The target is Hypervirulence associated protein TUDOR domain-containing protein.

Target sequence: MSAEFRKGDKVQWSSHGTTVTGTVEEKITGDTETAGRKVRASRDEPQYRVRSDKTGRDAVHKPDALKRAK

Starting antibody Fv, with its heavy chain (HC) and light chain (LC) each numbered sequentially: VH: EVQLLESGGGLVQPGGSLRLSCAASGFTLETYHMSWVRQAPGKGLEWVSSIYSFNGDTYYADSVKGRFTISRDNSKNTLYLQMNSLRAEDTAVYYCAREGRYYSSSRRAMDVWGQGTTVTVSS VL: QAVLTQPASLSASPGASASLTCTLRSGISVGEFDIYWYQQKPGSPPQYLLRYFSDSDKQQGSGVPSRFSGSKDASANAGILLISGLQSEDEADYYCMIFYNYKRVFGGGTKLTVL

Predicted starting complex, target first:
Amino acid sequence: MSAEFRKGDKVQWSSHGTTVTGTVEEKITGDTETAGRKVRASRDEPQYRVRSDKTGRDAVHKPDALKRAK
Amino acid sequence: EVQLLESGGGLVQPGGSLRLSCAASGFTLETYHMSWVRQAPGKGLEWVSSIYSFNGDTYYADSVKGRFTISRDNSKNTLYLQMNSLRAEDTAVYYCAREGRYYSSSRRAMDVWGQGTTVTVSS
Amino acid sequence: QAVLTQPASLSASPGASASLTCTLRSGISVGEFDIYWYQQKPGSPPQYLLRYFSDSDKQQGSGVPSRFSGSKDASANAGILLISGLQSEDEADYYCMIFYNYKRVFGGGTKLTVL
Repeated sequence: MSAEFRKGDKVQWSSHGTTVTGTVEEKITGDTETAGRKVRASRDEPQYRVRSDKTGRDAVHKPDALKRAK
Repeated sequence: EVQLLESGGGLVQPGGSLRLSCAASGFTLETYHMSWVRQAPGKGLEWVSSIYSFNGDTYYADSVKGRFTISRDNSKNTLYLQMNSLRAEDTAVYYCAREGRYYSSSRRAMDVWGQGTTVTVSS
Repeated sequence: QAVLTQPASLSASPGASASLTCTLRSGISVGEFDIYWYQQKPGSPPQYLLRYFSDSDKQQGSGVPSRFSGSKDASANAGILLISGLQSEDEADYYCMIFYNYKRVFGGGTKLTVL
């Protein structure tokens, strides 16, 4: 089963070989457009919009690309 | 149609307290990140505090941390800034500002500003 | 050292262009940040002008004329606000801002005079 995250959870992901720390802002369970790109998601294959603590920039990741952080 | 209106400024002595209010109309305040930004006479803009949409996480500039508290009352669609232990350097016009929605192309832009309310801290 | 540095003043002629800089301190790279620009006229609150991250990731504020544009100069570690075709109403204070570690950091502002 894929990990499940909630809005406000602290997470980490990789960007250009660097670990980025941020916050889960939204669980995406349907097709949508965010951060200037189309995102394909469903209830069975959700994605998460996350926001960098350092820069405030958004990214969208599947659950397996995210790790829980403190 | 979208408006922010600050109130609660005034003259106060050092060590005193004030509570600023920012009434929002034309949008639901809880769905946006909201900020207070101040401007001392003849000086530039200084971010003071933000409260985040929905979860209500709060952040403060180092210069006010421990003295100021940002809050909101969603039923009144109103943002607050409680200012305690006021100092002369807190003298400024205080603006309420709305940040763009999380998913908008404006990102963290402060796209709506109030007219400001003046706080003067003087003995 | 200030996080963002702007020149205190700049003058330019009507019809000319003005290039306003917003320099990030060493240790943080302009390439990583959205740069936000605001205009403020005397007695008024600031108004949002635009955001620039890259040519493919930018946003003009509502009602802001296309003669206002953003860019970055990586070699100078700076965001740039370009105002072309200067008009007398462009005389104002201009502030840059970044989001940095959950804080909103403003530059000191530039007073633009149109003579």

All structures and binding effects described here, however believable, are predictions rather than measurements.

## Variant 1

Problem: What does HC Y102S/LC F99L, in CDR-H3 and CDR-L3, do to the starting design?

Solution: Computed binding goes down, so the starting design remains the parent sequence. HC Tyr102 lies against target Glu25, Arg49 and Arg51, hydrogen bonding with both arginine residues, while LC Phe99 covers target Thr55 and Gly56. The smaller replacements cannot be placed reliably, but losing aromatic surface is a plausible cost.

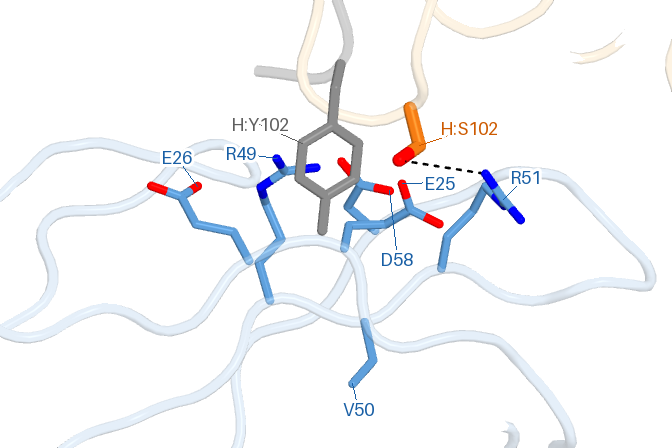
HC Y102S near target Glu25, Arg49 and Arg51, with the old side chain gray, the new one orange and target residues blue. Each close-up shows one of several predicted models, with close polar atoms joined by dashes; the text follows the consensus of the predictions, so the two can differ.

## Variant 2

Problem: How does HC S104Y/LC Y102R, in the same loops, fare?

Solution: It is predicted to be helpful and becomes the parent sequence. LC Tyr102 hydrogen bonds to target Asp53; arginine instead forms a salt bridge and a backbone hydrogen bond there, despite nearby target Lys10. HC position 104 makes no lasting contact either way. Elsewhere, salt bridges appear from HC Asp57 to target Lys10 and from HC Arg108 to target Asp58, though some packing is lost. Better charge pairing may explain the gain, but neither substitution is tested alone.

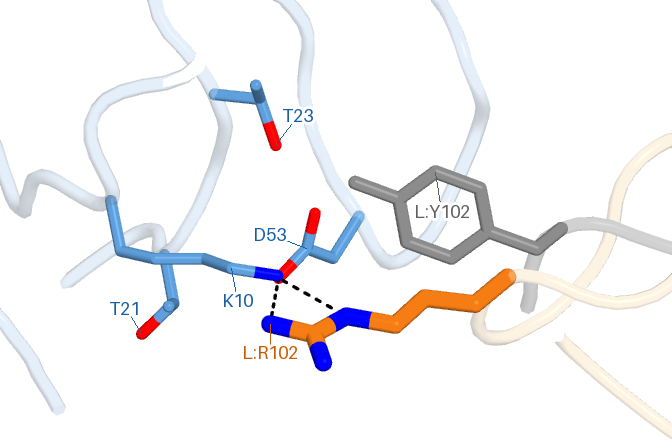
LC Y102R with target Asp53 and Lys10.

## Variant 3

Problem: What follows from HC Y52F/LC F99V, in CDR-H2 and CDR-L3?

Solution: The calculation disfavors the pair. HC position 52 only grazes target Arg51 with either ring. At LC position 99, valine keeps the contact with target Thr55 but loses Gly56, suggesting that it is too short to span this patch.

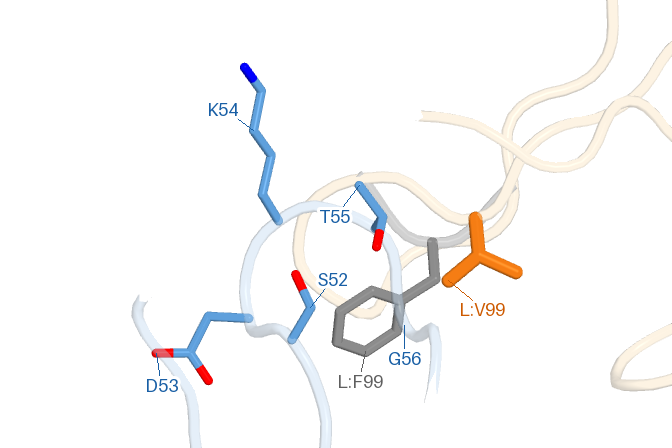
LC F99V beside target Thr55 and Gly56.

## Variant 4

Problem: What is the effect of LC D57Y/N101D, in CDR-L2 and CDR-L3?

Solution: Computed binding drops sharply. In the parent sequence, LC Asp57 forms a salt bridge with target Arg57, and LC Asn101 pairs backbone to backbone with target Asp53 and Lys54. The variant's arrangement is uncertain, but tyrosine cannot keep the bridge, and the new aspartate may repel target Asp53.

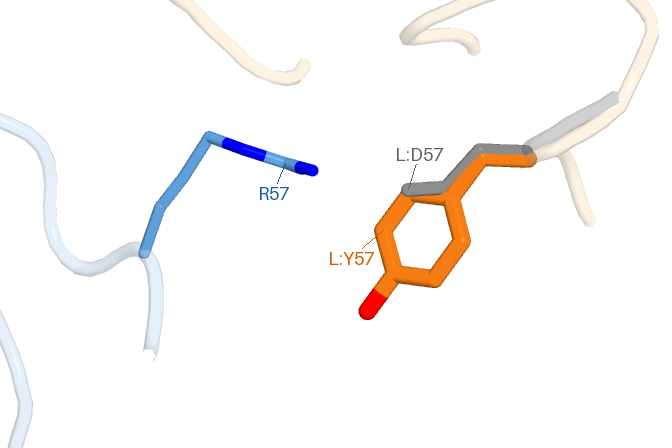
LC D57Y near target Arg57, overlaid on the parent pose.

## Variant 5

Problem: How does CDR-L3 respond to LC N101P/R102E?

Solution: These substitutions are predicted to be very harmful. Both original residues hydrogen bond to the target's backbone, and LC Arg102 also pairs with the charge of target Asp53. No dependable model of the variant emerges. Proline lacks a backbone NH and could distort the loop, while glutamate would bring acid next to acid.

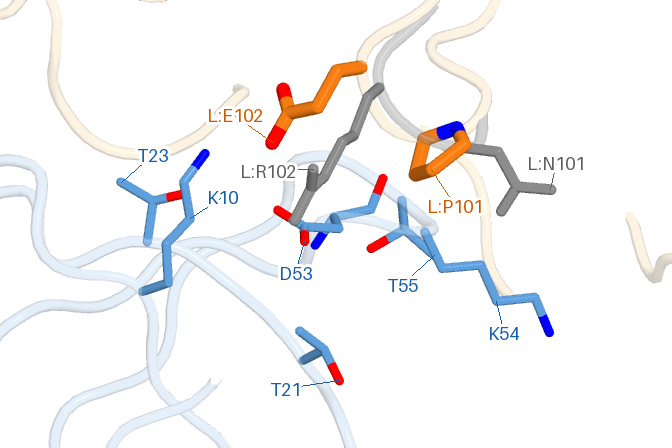
LC N101P/R102E superimposed on the parent pose, near target Asp53 and Lys54.

## Variant 6

Problem: What happens with LC F53Y/Y100P, in CDR-L2 and CDR-L3?

Solution: The variant is strongly disfavored by the calculation. LC Phe53 rests against target Arg57, whereas LC Tyr100 only brushes target Asp53 and Lys54. The new contacts are unresolved. Proline might bend the neighboring backbone out of register, or the added hydroxyl might fit poorly.

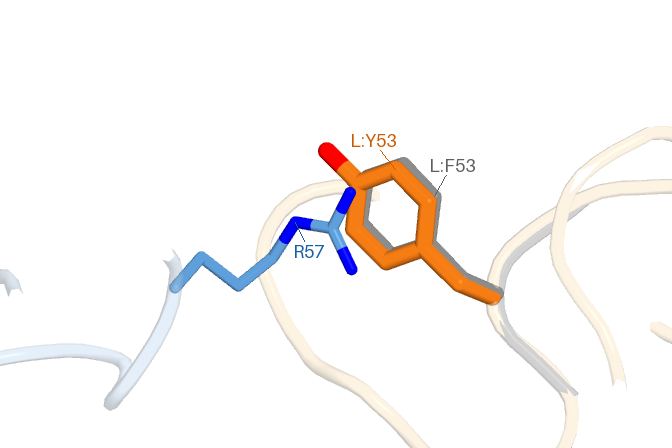
LC F53Y beside target Arg57, placed on the parent pose.

## Variant 7

Problem: Does HC Y102S/LC D34Y, in CDR-H3 and CDR-L1, change the prediction?

Solution: Computed binding goes far down. HC Tyr102 now lies against target Arg49 and Asp58, and LC Asp34 makes a salt bridge with target Arg57. The variant cannot be positioned with confidence, but it presumably sacrifices both ring packing and a charge pair.

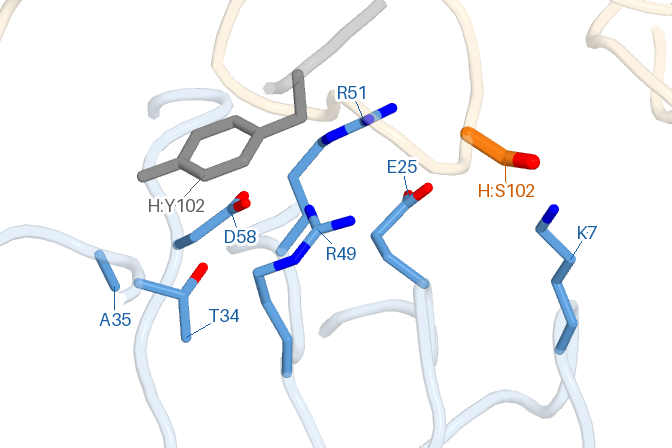
HC Y102S overlaid on the parent pose, near target Arg49 and Asp58.

## Variant 8

Problem: What comes of HC S105G/M110L, both in CDR-H3?

Solution: Computed binding goes up markedly, and this becomes the parent sequence. Neither position touches the target steadily, before or after, so direct contacts do not explain the gain. Elsewhere, HC His33 gains a hydrogen bond to target Glu25, while target Arg51 gains a hydrogen bond from HC Tyr52 and a salt bridge with HC Glu99. Glycine's flexibility or leucine's shape may let the loop settle differently.

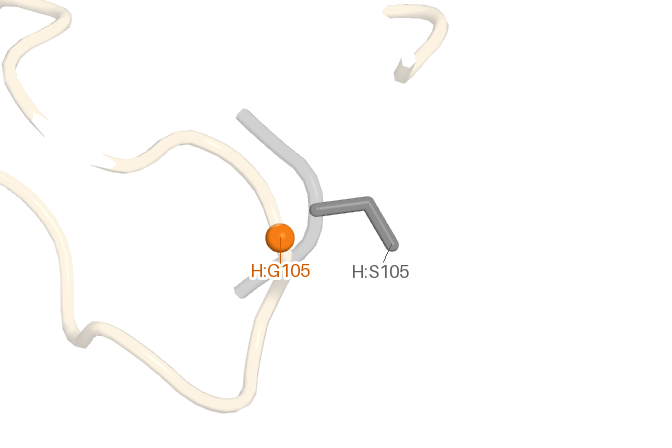
HC S105G, with no target residue close enough to draw.

## Variant 9

Problem: How does HC Y103H/LC Y100K, in CDR-H3 and CDR-L3, compare?

Solution: The pair is predicted to be harmless, but brings no clear gain and is not kept. Histidine preserves the hydrogen bond from HC Tyr103 to target Glu26, without its packing against Glu26 and Thr34. HC Arg108 also loses a hydrogen bond to target Gly56. LC position 100 stays peripheral, which may explain why lysine is tolerated.

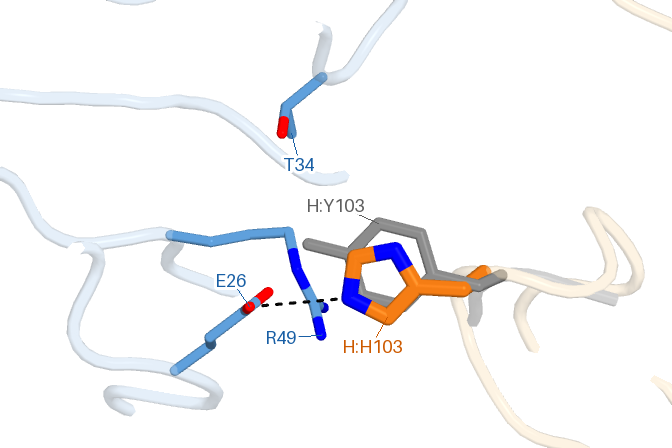
HC Y103H with target Glu26, Thr34 and Arg49.

## Variant 10

Problem: What does HC Y102E/LC F33N do in CDR-H3 and CDR-L1?

Solution: The calculation heavily disfavors it. HC Tyr102 now nestles against target Thr34, Arg49 and Asp58, hydrogen bonding to Thr34 and the Ala35 backbone. LC Phe33 leans on target Thr55. With no trustworthy structure for the variant, one can only infer that smaller polar groups replace this packing poorly.

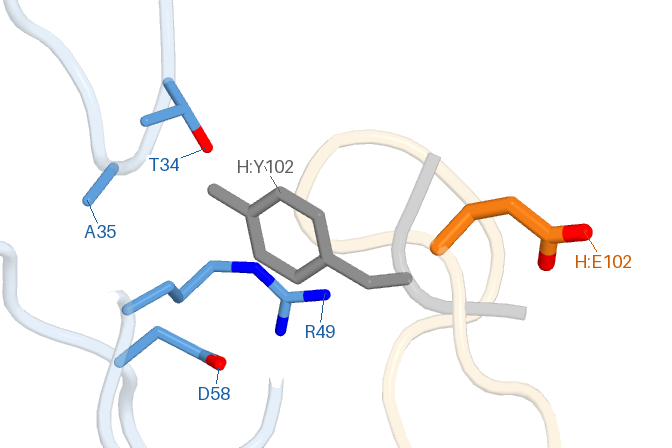
HC Y102E on the parent pose, among target Thr34, Ala35, Arg49 and Asp58.

## Variant 11

Problem: How does CDR-H3 take HC Y102S/R108G?

Solution: The change is predicted to be harmful. Serine loses the tyrosine's contacts. HC Arg108, despite nearby positive charges, packs against target Arg51 and Gly56 and forms a salt bridge with target Asp58; glycine merely skims Arg51. HC Tyr103 trades target Glu26 for Arg49 and Asp58, apparently without making up the loss.

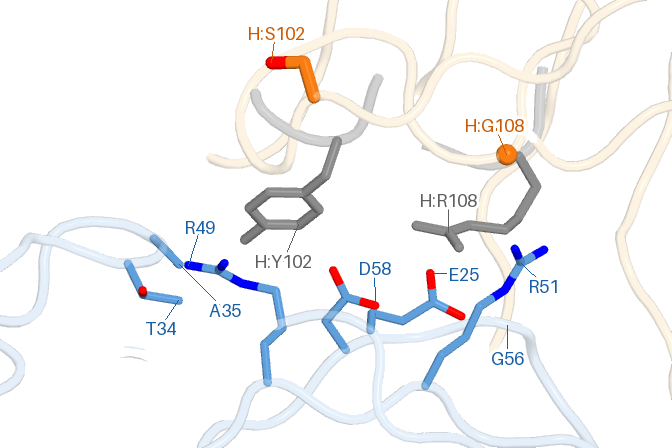
HC Y102S/R108G near target Thr34, Arg49, Arg51 and Asp58.

## Variant 12

Problem: What results from HC Y102S/LC R102H, in CDR-H3 and CDR-L3?

Solution: Computed binding falls steeply. Serine again has no stable contact. Histidine still packs and hydrogen bonds with target Asp53, but lacks the arginine's salt bridge. The antibody also shifts, breaking the links from HC His33, Tyr52 and Glu99 to target Glu25 and Arg51, which probably adds to the cost.

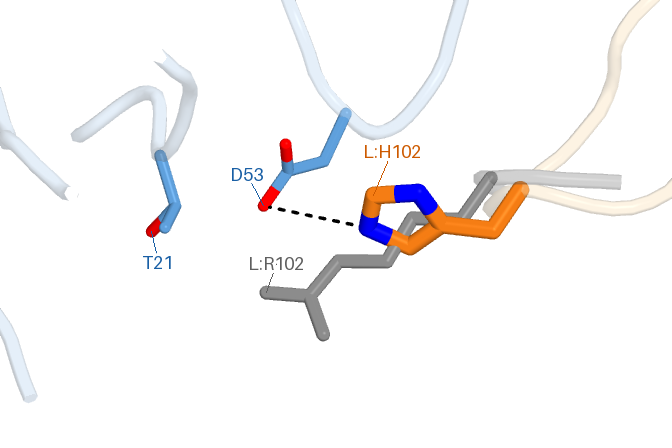
LC R102H with target Thr21 and Asp53.

## Variant 13

Problem: Where does HC F54H/LC F99Y, in CDR-H2 and CDR-L3, lead?

Solution: Computed binding is about level, and the parent sequence stays. HC Phe54 contacts target Lys7 and Gly8, while histidine reaches only Lys7. LC Tyr99 covers target Thr55 and Gly56 as phenylalanine does, suggesting either ring serves. HC Glu99 loses its salt bridge to target Arg51, perhaps offset by one between HC Arg108 and target Glu25.

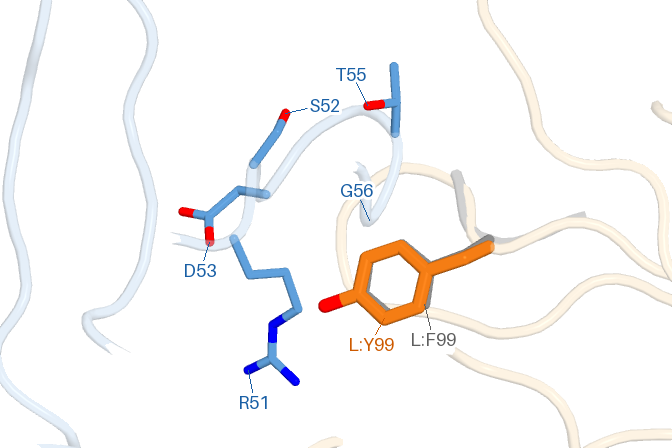
LC F99Y beside target Thr55 and Gly56.

## Variant 14

Problem: How is HC Y59E/LC F33L, in CDR-H2 and CDR-L1, expected to behave?

Solution: The calculation neither favors nor disfavors it, so it is not carried forward. Glutamate gives up the hydrogen bond from HC Tyr59 to target Lys10. Leucine retains the contact of LC Phe33 with target Thr55, so a hydrophobic group may suffice there. Target Lys54 loses its salt bridge with LC Glu32 but gains packing from LC Tyr100.

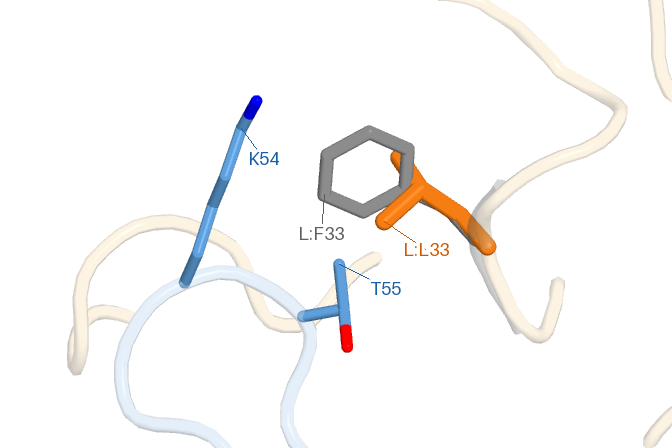
LC F33L with target Lys54 and Thr55.

## Variant 15

Problem: What is predicted for HC N55G/LC F53L, in CDR-H2 and CDR-L2?

Solution: A large fall in computed binding follows. HC Asn55 touches target Gly8 and hydrogen bonds to its backbone, while LC Phe53 lies against target Arg57. The variant's geometry is unclear, but glycine has no side chain to offer, and leucine would lose any cation–π attraction to the arginine.

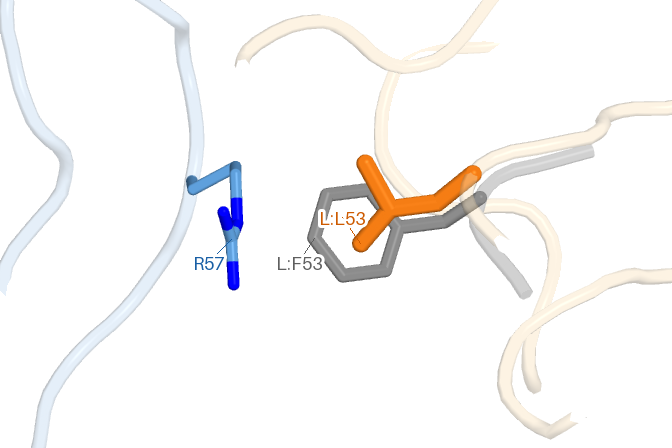
LC F53L near target Arg57, superimposed on the parent pose.

## What the target wants

The best design is variant 8, which carries HC S104Y/S105G/M110L and LC Y102R. Its computed binding is far above that of the starting design, and its interface is modelled with moderate confidence.

Final sequence: VH: EVQLLESGGGLVQPGGSLRLSCAASGFTLETYHMSWVRQAPGKGLEWVSSIYSFNGDTYYADSVKGRFTISRDNSKNTLYLQMNSLRAEDTAVYYCAREGRYYYGSRRALDVWGQGTTVTVSS VL: QAVLTQPASLSASPGASASLTCTLRSGISVGEFDIYWYQQKPGSPPQYLLRYFSDSDKQQGSGVPSRFSGSKDASANAGILLISGLQSEDEADYYCMIFYNRKRVFGGGTKLTVL

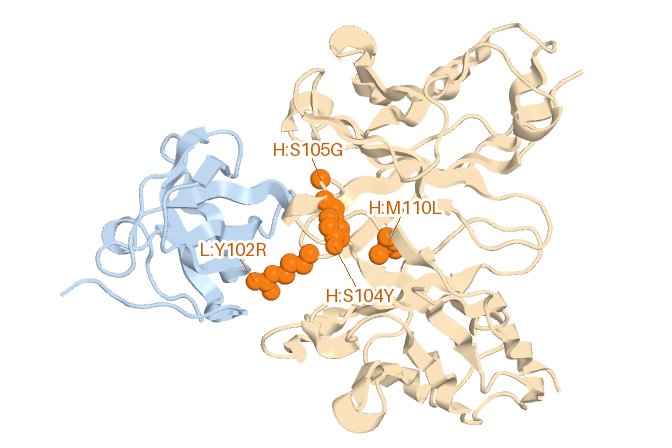
The final complex, with the target pale blue, the binder pale orange and side chains that differ from the start as orange spheres.

Because substitutions come in pairs, preferences at single positions are inferences. Along target Asp53 to Arg57, the predictions favor complementary charges and close packing: LC Arg102 for Asp53, and LC Asp34, Asp57 and Phe53 around Arg57. They also favor an aromatic ring at LC position 99, a hydrophobic side chain at LC position 33, and intact backbone pairing through LC Asn101.

On the HC side, they favor Tyr102 against target Thr34, Arg49 and Asp58, HC Arg108 paired with target Asp58, and HC Asn55 at target Gly8. HC Gly105 and Leu110 together appear to help indirectly, while HC positions 54, 59 and 103 tolerate the replacements tried.

The predictions argue against shrinking HC Tyr102 or LC Phe99, putting proline or acidic residues in the CDR-L3 stretch facing target Asp53, and disturbing the acids and ring around target Arg57.